# Substitutions in a nanobody against a YlbF family regulator

The target is a YlbF family regulator from an unclassified Limosilactobacillus: MVVNIYDTANEMEEQMNKTQEFTALKKAFADMQADPDSMLLFTKFQSKQMELQKKQQTGQQPTQDEIKEMQDLAQQFSAKPLIKNLMEKEQAMDNMLQQLNEIITGPIRNLYNSVMPNPNQDKDQK

The starting binder is a 119-residue nanobody: QVKLQESGGGLVQPGGSLRLSCASSVPLIVLWGIGWYRQAPGKQRELVAGIIAVADKNYADSVKGRFTISRDDAKNTVFLQMNSLTTEDTAVYYCNAKQRSPVGFEHYWGQGTQVTVSS

Predicted complex (target, then binder):
Amino acid sequence: MVVNIYDTANEMEEQMNKTQEFTALKKAFADMQADPDSMLLFTKFQSKQMELQKKQQTGQQPTQDEIKEMQDLAQQFSAKPLIKNLMEKEQAMDNMLQQLNEIITGPIRNLYNSVMPNPNQDKDQK
Amino acid sequence: QVKLQESGGGLVQPGGSLRLSCASSVPLIVLWGIGWYRQAPGKQRELVAGIIAVADKNYADSVKGRFTISRDDAKNTVFLQMNSLTTEDTAVYYCNAKQRSPVGFEHYWGQGTQVTVSS
Repeated sequence: MVVNIYDTANEMEEQMNKTQEFTALKKAFADMQADPDSMLLFTKFQSKQMELQKKQQTGQQPTQDEIKEMQDLAQQFSAKPLIKNLMEKEQAMDNMLQQLNEIITGPIRNLYNSVMPNPNQDKDQK
Repeated sequence: QVKLQESGGGLVQPGGSLRLSCASSVPLIVLWGIGWYRQAPGKQRELVAGIIAVADKNYADSVKGRFTISRDDAKNTVFLQMNSLTTEDTAVYYCNAKQRSPVGFEHYWGQGTQVTVSS
């Protein structure tokens, strides 16, 4: 019997709102947004990082002054408990998403491994 | 696009040490995070160690006290010092980098380096 996998995916999306990882992430964002000093530093760090990412995408390198500025911001950024907590919750959420991806792709990975047992199996898992 | 190249894997006896390196094609400061995952045959890929926000280090419980992650921003390189290795550490180790995107993170992976711990 053929199943509609998207019914299961919709149920997973609904349950996502109830996970410890997502609930903690929402609270971490709310706590940071309620603290103006933390929100200011977060916004400044994010804007600078995005600016440098765009420069890199066009083949430009950051200047030594830009690197030092980011390192100084990162120290201030990492010293804020609310920002540190937010980034930890982001990491936890990302880890959960990576695990879900591994589970969902497992049947395909297992199929290829049963037919093609060789060193390239890491490409199938990424 | 971020390109990552691992090196330093190999065969080592239990109790031994290895140091992995991961060279990034971009300055590490443009990355939200960079670190190491590993995957043993038949197992899911797991986070080993990471550095987020330039300086905030994290480790899997199974490697705390034995592994140390570090970075050299001048060389765009991150390192994983692995001490007191056991056969349970045998896996392909992958360098992973993350950048923010509108929908979460973009992930970049190296091709992996084999670490084998065997007598």

The site is mostly helical. The binder's CDR1 lies against target Q49, L52, Q53, I67 and M70, CDR2 covers the nonpolar target residues A74, F77 and M87, and CDR3 reaches target E90, D94 and Q98. Numbering runs sequentially along each chain, without an antibody scheme.

All structures and binding effects here are predicted rather than measured. Each step alters the working design, the best one so far.

## Step 1: V103S

Binder V103, in CDR3, has no lasting contact with the target. Under V103S, the predicted affinity does not move. Serine finds no partner either, which probably explains why the added polarity matters little. The starting sequence remains the working design.

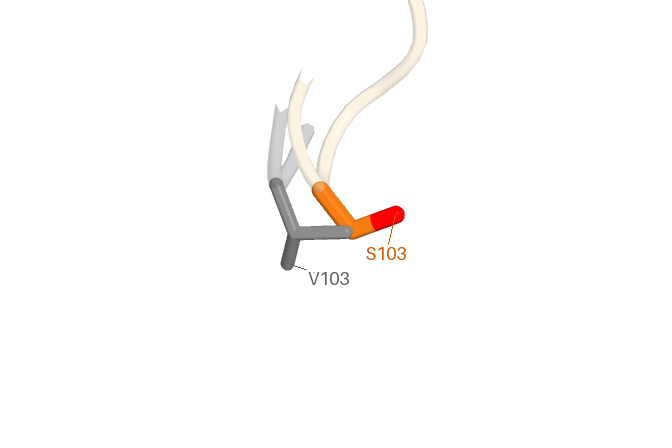
V103S, with the old side chain gray and the new one orange; target residues, blue in close-ups, are too distant to appear. Dashes in these pictures mark polar contacts in a single prediction; a bond that most other predictions lack is treated as absent in the text.

## Step 2: L31T and D56E

In CDR1, L31 hydrogen-bonds through its backbone to target Q49. In CDR2, D56 forms a salt bridge with target K84 but lies near the like charge of target E88. The pair makes for an essentially unchanged binder in the prediction. T31 keeps the backbone bond, and E56 inherits both the attraction and the repulsion, so the balance seems undisturbed. Neither is kept.

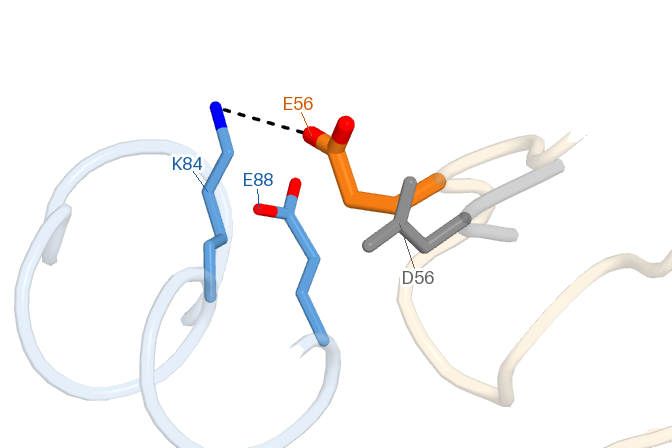
D56E beside target K84 and E88.

## Step 3: W32Y and H107M

W32 in CDR1 rests against target M87 and Q91, while H107 in CDR3 hydrogen-bonds to target D94 and Q98. Carrying both substitutions, the binder is predicted to be weaker than the working design. Y32 bonds to target E90 instead, and M107 touches target Q98 but makes neither hydrogen bond. The smaller ring or the lost polar bonds could be responsible, and both substitutions are dropped.

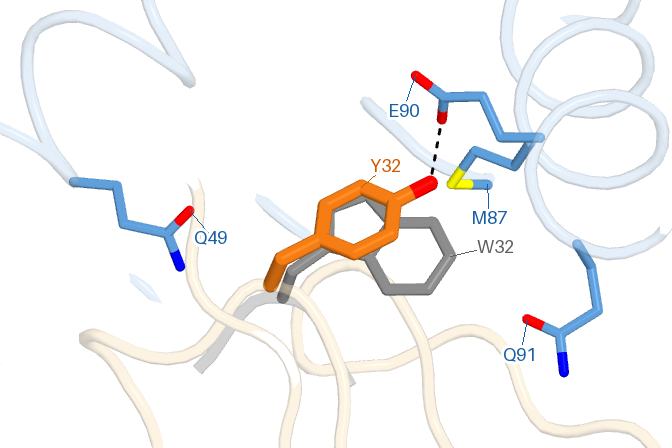
W32Y among target Q49, M87, E90 and Q91.

## Step 4: V26I and L31K

In CDR1, V26 leans on target Q56, and L31 has its backbone bond to target Q49. The modelled variant performs on par with the working design and is set aside. I26 only grazes target Q56, while K31 keeps the bond, which apparently does not depend on a nonpolar side chain.

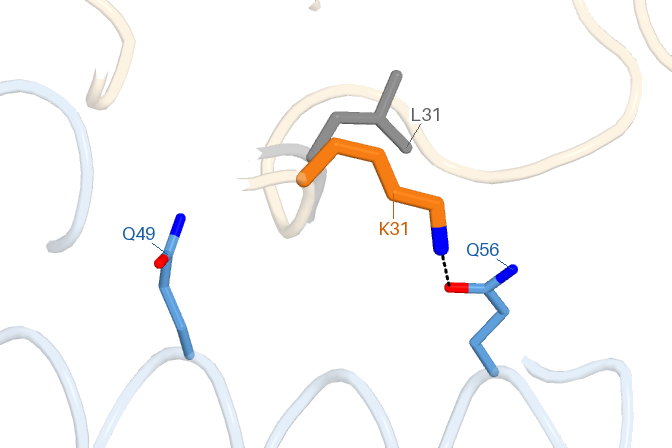
L31K with target Q49 and Q56.

## Step 5: H107Y

Binder H107 links target D94 and Q98 through hydrogen bonds. Under H107Y, the computed affinity moves downward, so histidine stays. Tyrosine bonds to target D94 but leaves Q98, and binder F105 loses its contact with target D94. The compact histidine ring probably reaches both polar partners in a way that neither tyrosine nor methionine can.

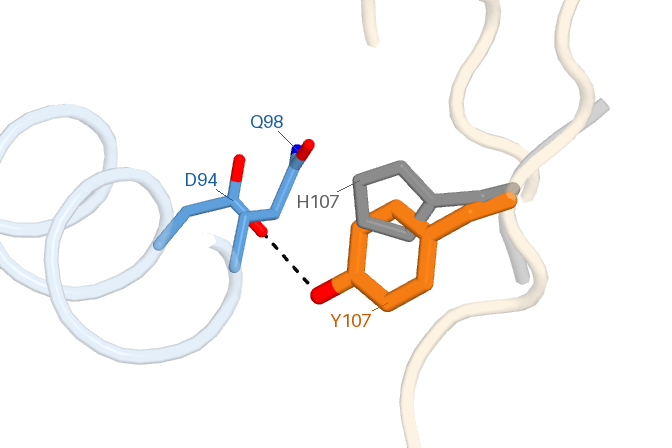
H107Y beside target D94 and Q98.

## Step 6: K98H and R100K

In CDR3, K98 brushes target Q91 and D94, while R100 lies along target F42 and Q46 and pairs with the charge of E90. Together the substitutions make for no predicted change, and neither is adopted. H98 remains marginal, and K100 keeps only the salt bridge, suggesting that arginine's extra packing is dispensable.

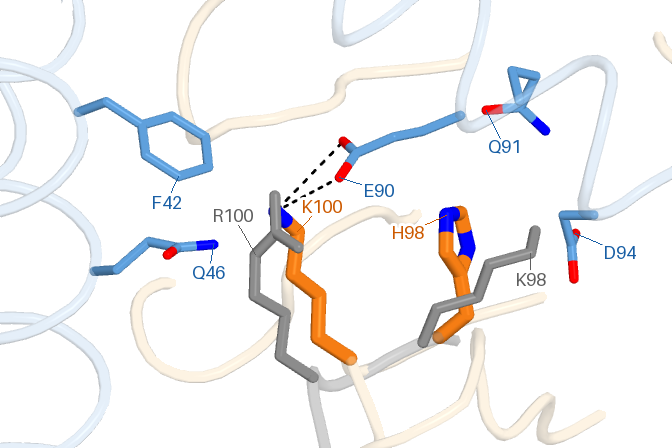
R100K and K98H with target F42, Q46, E90, Q91 and D94.

## Step 7: R100Y

Here a neutral aromatic replaces the arginine that pairs with target E90. Carrying R100Y, the binder is expected to be no different from the working design, which stands. Tyrosine gives up the salt bridge but sits against target Q46 and hydrogen-bonds to it, perhaps an even trade.

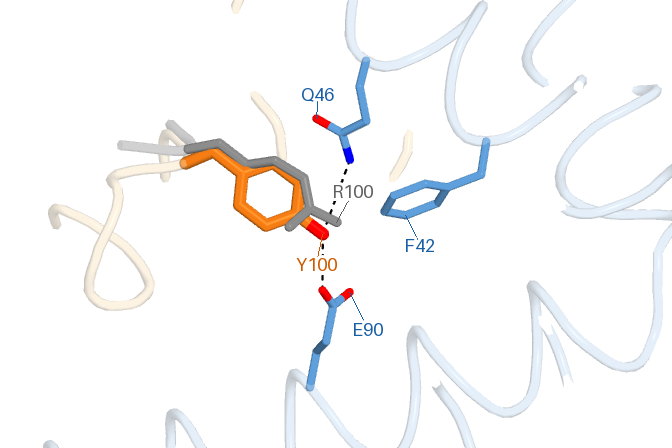
R100Y near target F42, Q46 and E90.

## Step 8: V54A

V54 in CDR2 contacts target A74. In the model, the V54A variant performs on par with the working design and is not retained. Alanine scarcely reaches target A74, so this small hydrophobic contact seems to contribute little.

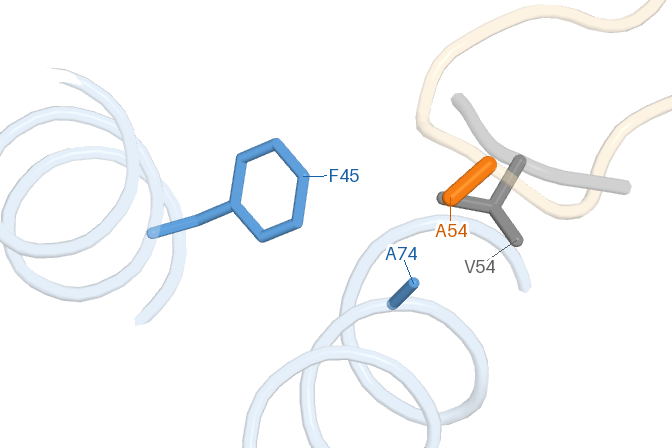
V54A near target F45 and A74.

## Step 9: A53F

A53 in CDR2 sits against target F77 and M87. Under A53F, the predicted affinity holds level, and alanine stays. The ring adds target F45 and A74, but hydrogen bonds from binder I29 to target Q49 and from binder D73 to target Q71 disappear. Accommodating the bulk may cost what it gains.

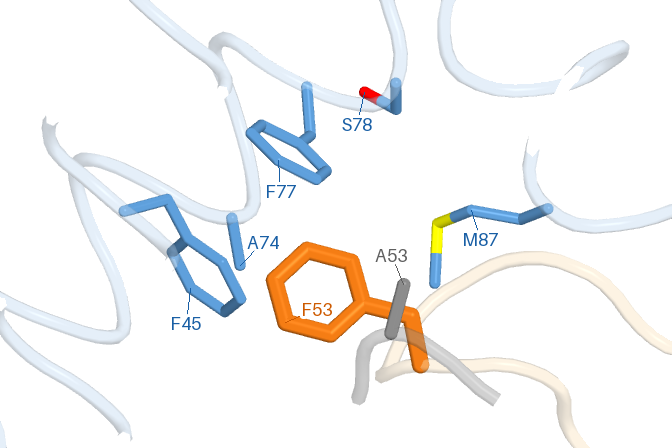
A53F among target F45, A74, F77, S78 and M87.

## Step 10: F105S

F105 in CDR3 lies over target E90 and D94. F105S makes for a binder of about the same computed strength and is not carried forward. Serine only skims target D94, so the ring's contact with this acidic surface appears inessential.

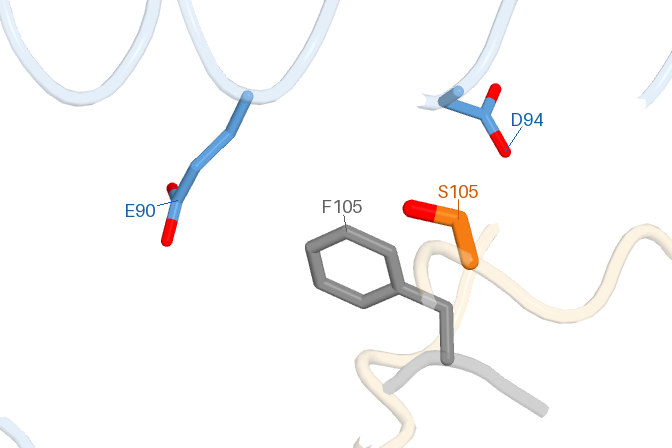
F105S beside target E90 and D94.

## Step 11: D56A and G104L

Binder D56 lies near target K84 and E88, and G104 in CDR3 has no consistent partner. Carrying both substitutions, the binder is predicted to be stronger, and it becomes the working design.

L104 settles against target E90, M93 and D94, plausibly burying the methionine and the carbon stems of the two acids. A56 lightly touches target S78 and M87, shedding both the salt bridge and the repulsion. New packing, relief of repulsion or both may explain the gain, since neither substitution is tested alone.

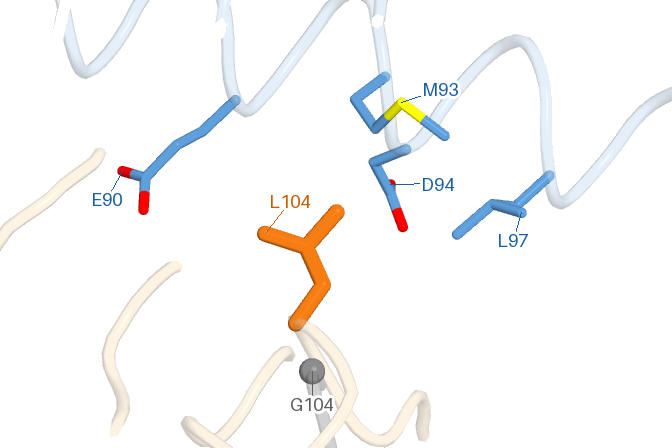
G104L with target E90, M93, D94 and L97.

## Step 12: N58S

N58 in CDR2 just reaches target Q91. The N58S variant is predicted to perform on par with the new working design and is left behind. Serine has no stable contact, and the faint one it gives up was probably worth little.

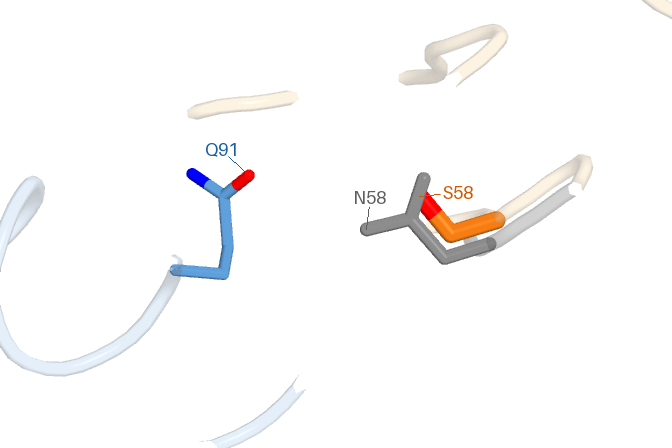
N58S near target Q91.

## Step 13: L31A and V103L

Binder L31 holds its backbone bond to target Q49, and binder V103 now grazes target L97. Under these substitutions, the modelled affinity does not move, and neither is kept. A31 preserves the bond and L103 still only grazes its neighbour, so both side chains appear peripheral.

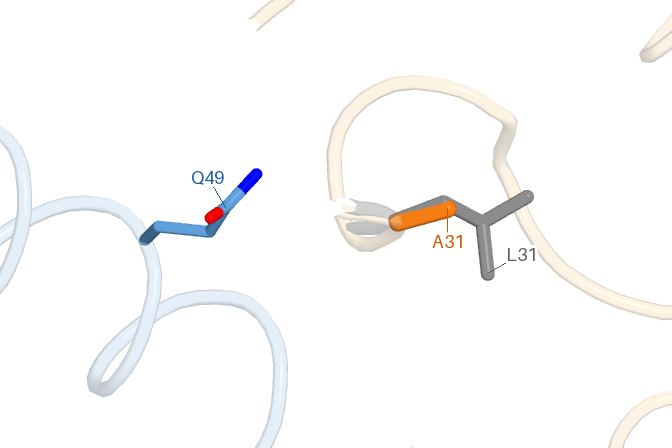
L31A beside target Q49.

## Step 14: A53L

In the working design, A53 contacts target F45 and F77. A53L makes for an unchanged binder by prediction, so alanine again stays. Leucine adds target M87, but binder I29 and L31 lose their backbone bonds to target Q49. As with phenylalanine, added packing seems offset by losses in CDR1.

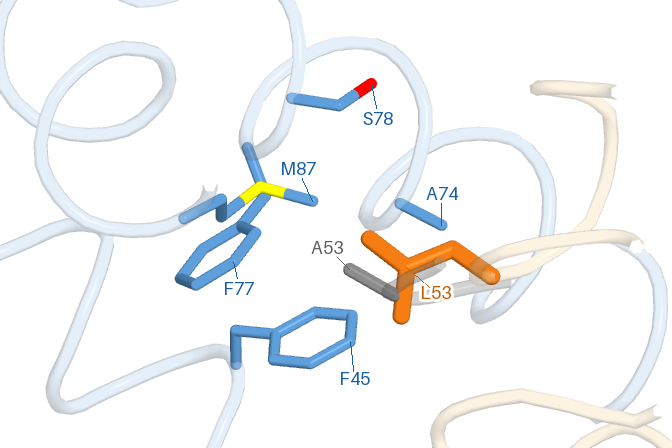
A53L among target F45, A74, F77, S78 and M87.

## Step 15: A55V

A55 in CDR2 rests on target A74. Carrying A55V, the binder is expected to be stronger than the working design, and the substitution is adopted. Valine spans target Q71, A74 and Q75, about one helical turn, and its branched side chain probably covers surface that alanine leaves open. Contacts also shift elsewhere: binder W32 gains target F45 and F77, while framework Y37 loses target Q98.

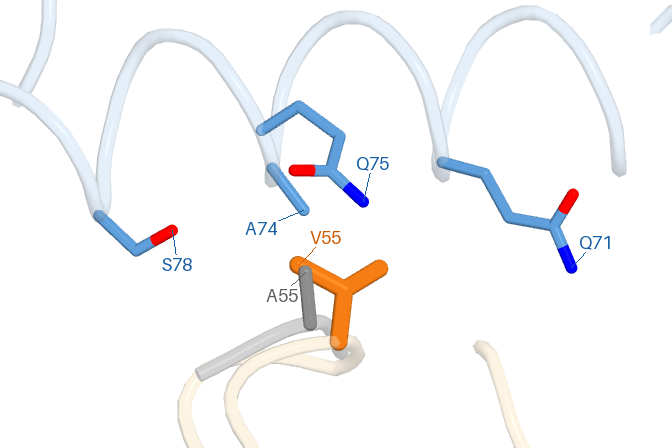
A55V with target Q71, A74, Q75 and S78.

## Step 16: L31F

Binder L31 still meets target Q49 through its backbone. The computed L31F variant performs on par with the working design and is not adopted. Phenylalanine keeps the bond, as threonine, lysine and alanine do, which suggests that the main chain is what counts here.

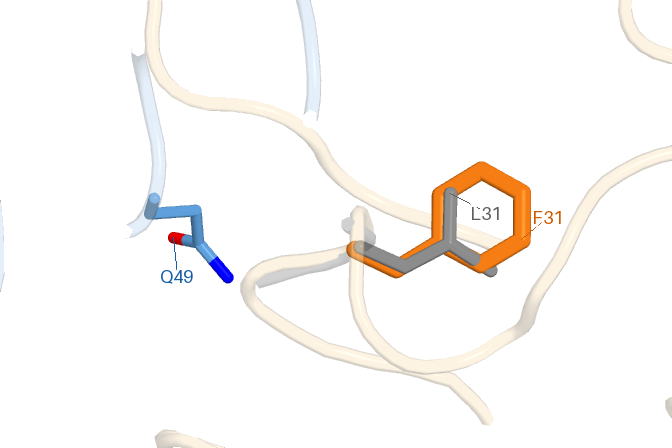
L31F beside target Q49.

## The final design

The best design comes from step 15 and carries A55V, D56A and G104L: QVKLQESGGGLVQPGGSLRLSCASSVPLIVLWGIGWYRQAPGKQRELVAGIIAVVAKNYADSVKGRFTISRDDAKNTVFLQMNSLTTEDTAVYYCNAKQRSPVLFEHYWGQGTQVTVSS

It is predicted to bind far better than the starting nanobody, and its interface is modelled with confidence.

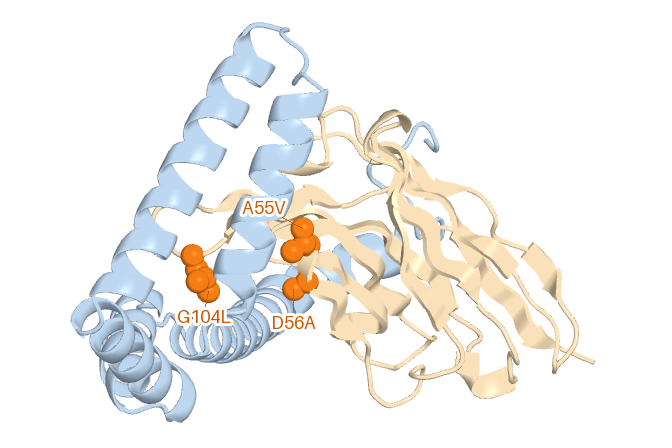
The final complex, with the target pale blue, the binder pale orange and the side chains changed by A55V, D56A and G104L as orange spheres.

## What this target wants from a binder

The predictions favor modest aliphatic side chains laid against the target's helices. Valine at binder position 55, facing target Q71, A74 and Q75, is the clearest case. Leucine at 104, facing target E90, M93 and D94, is favored jointly with alanine at 56.

Around these, the modelled interface rests on CDR1 backbone bonds to target Q49 and Q53, on nonpolar I29 against target I67 and M70, and on the large ring of W32 against target F45, F77 and M87. Binder position 107 favors histidine, which engages both target D94 and Q98.

The predictions argue against H107Y and against W32Y combined with H107M. Extra bulk at binder position 53 adds local contacts without predicted benefit, so a small side chain suffices. Binder positions 26, 31, 54, 58, 98, 100, 103 and 105 tolerate the substitutions tried but show no computed gain from them.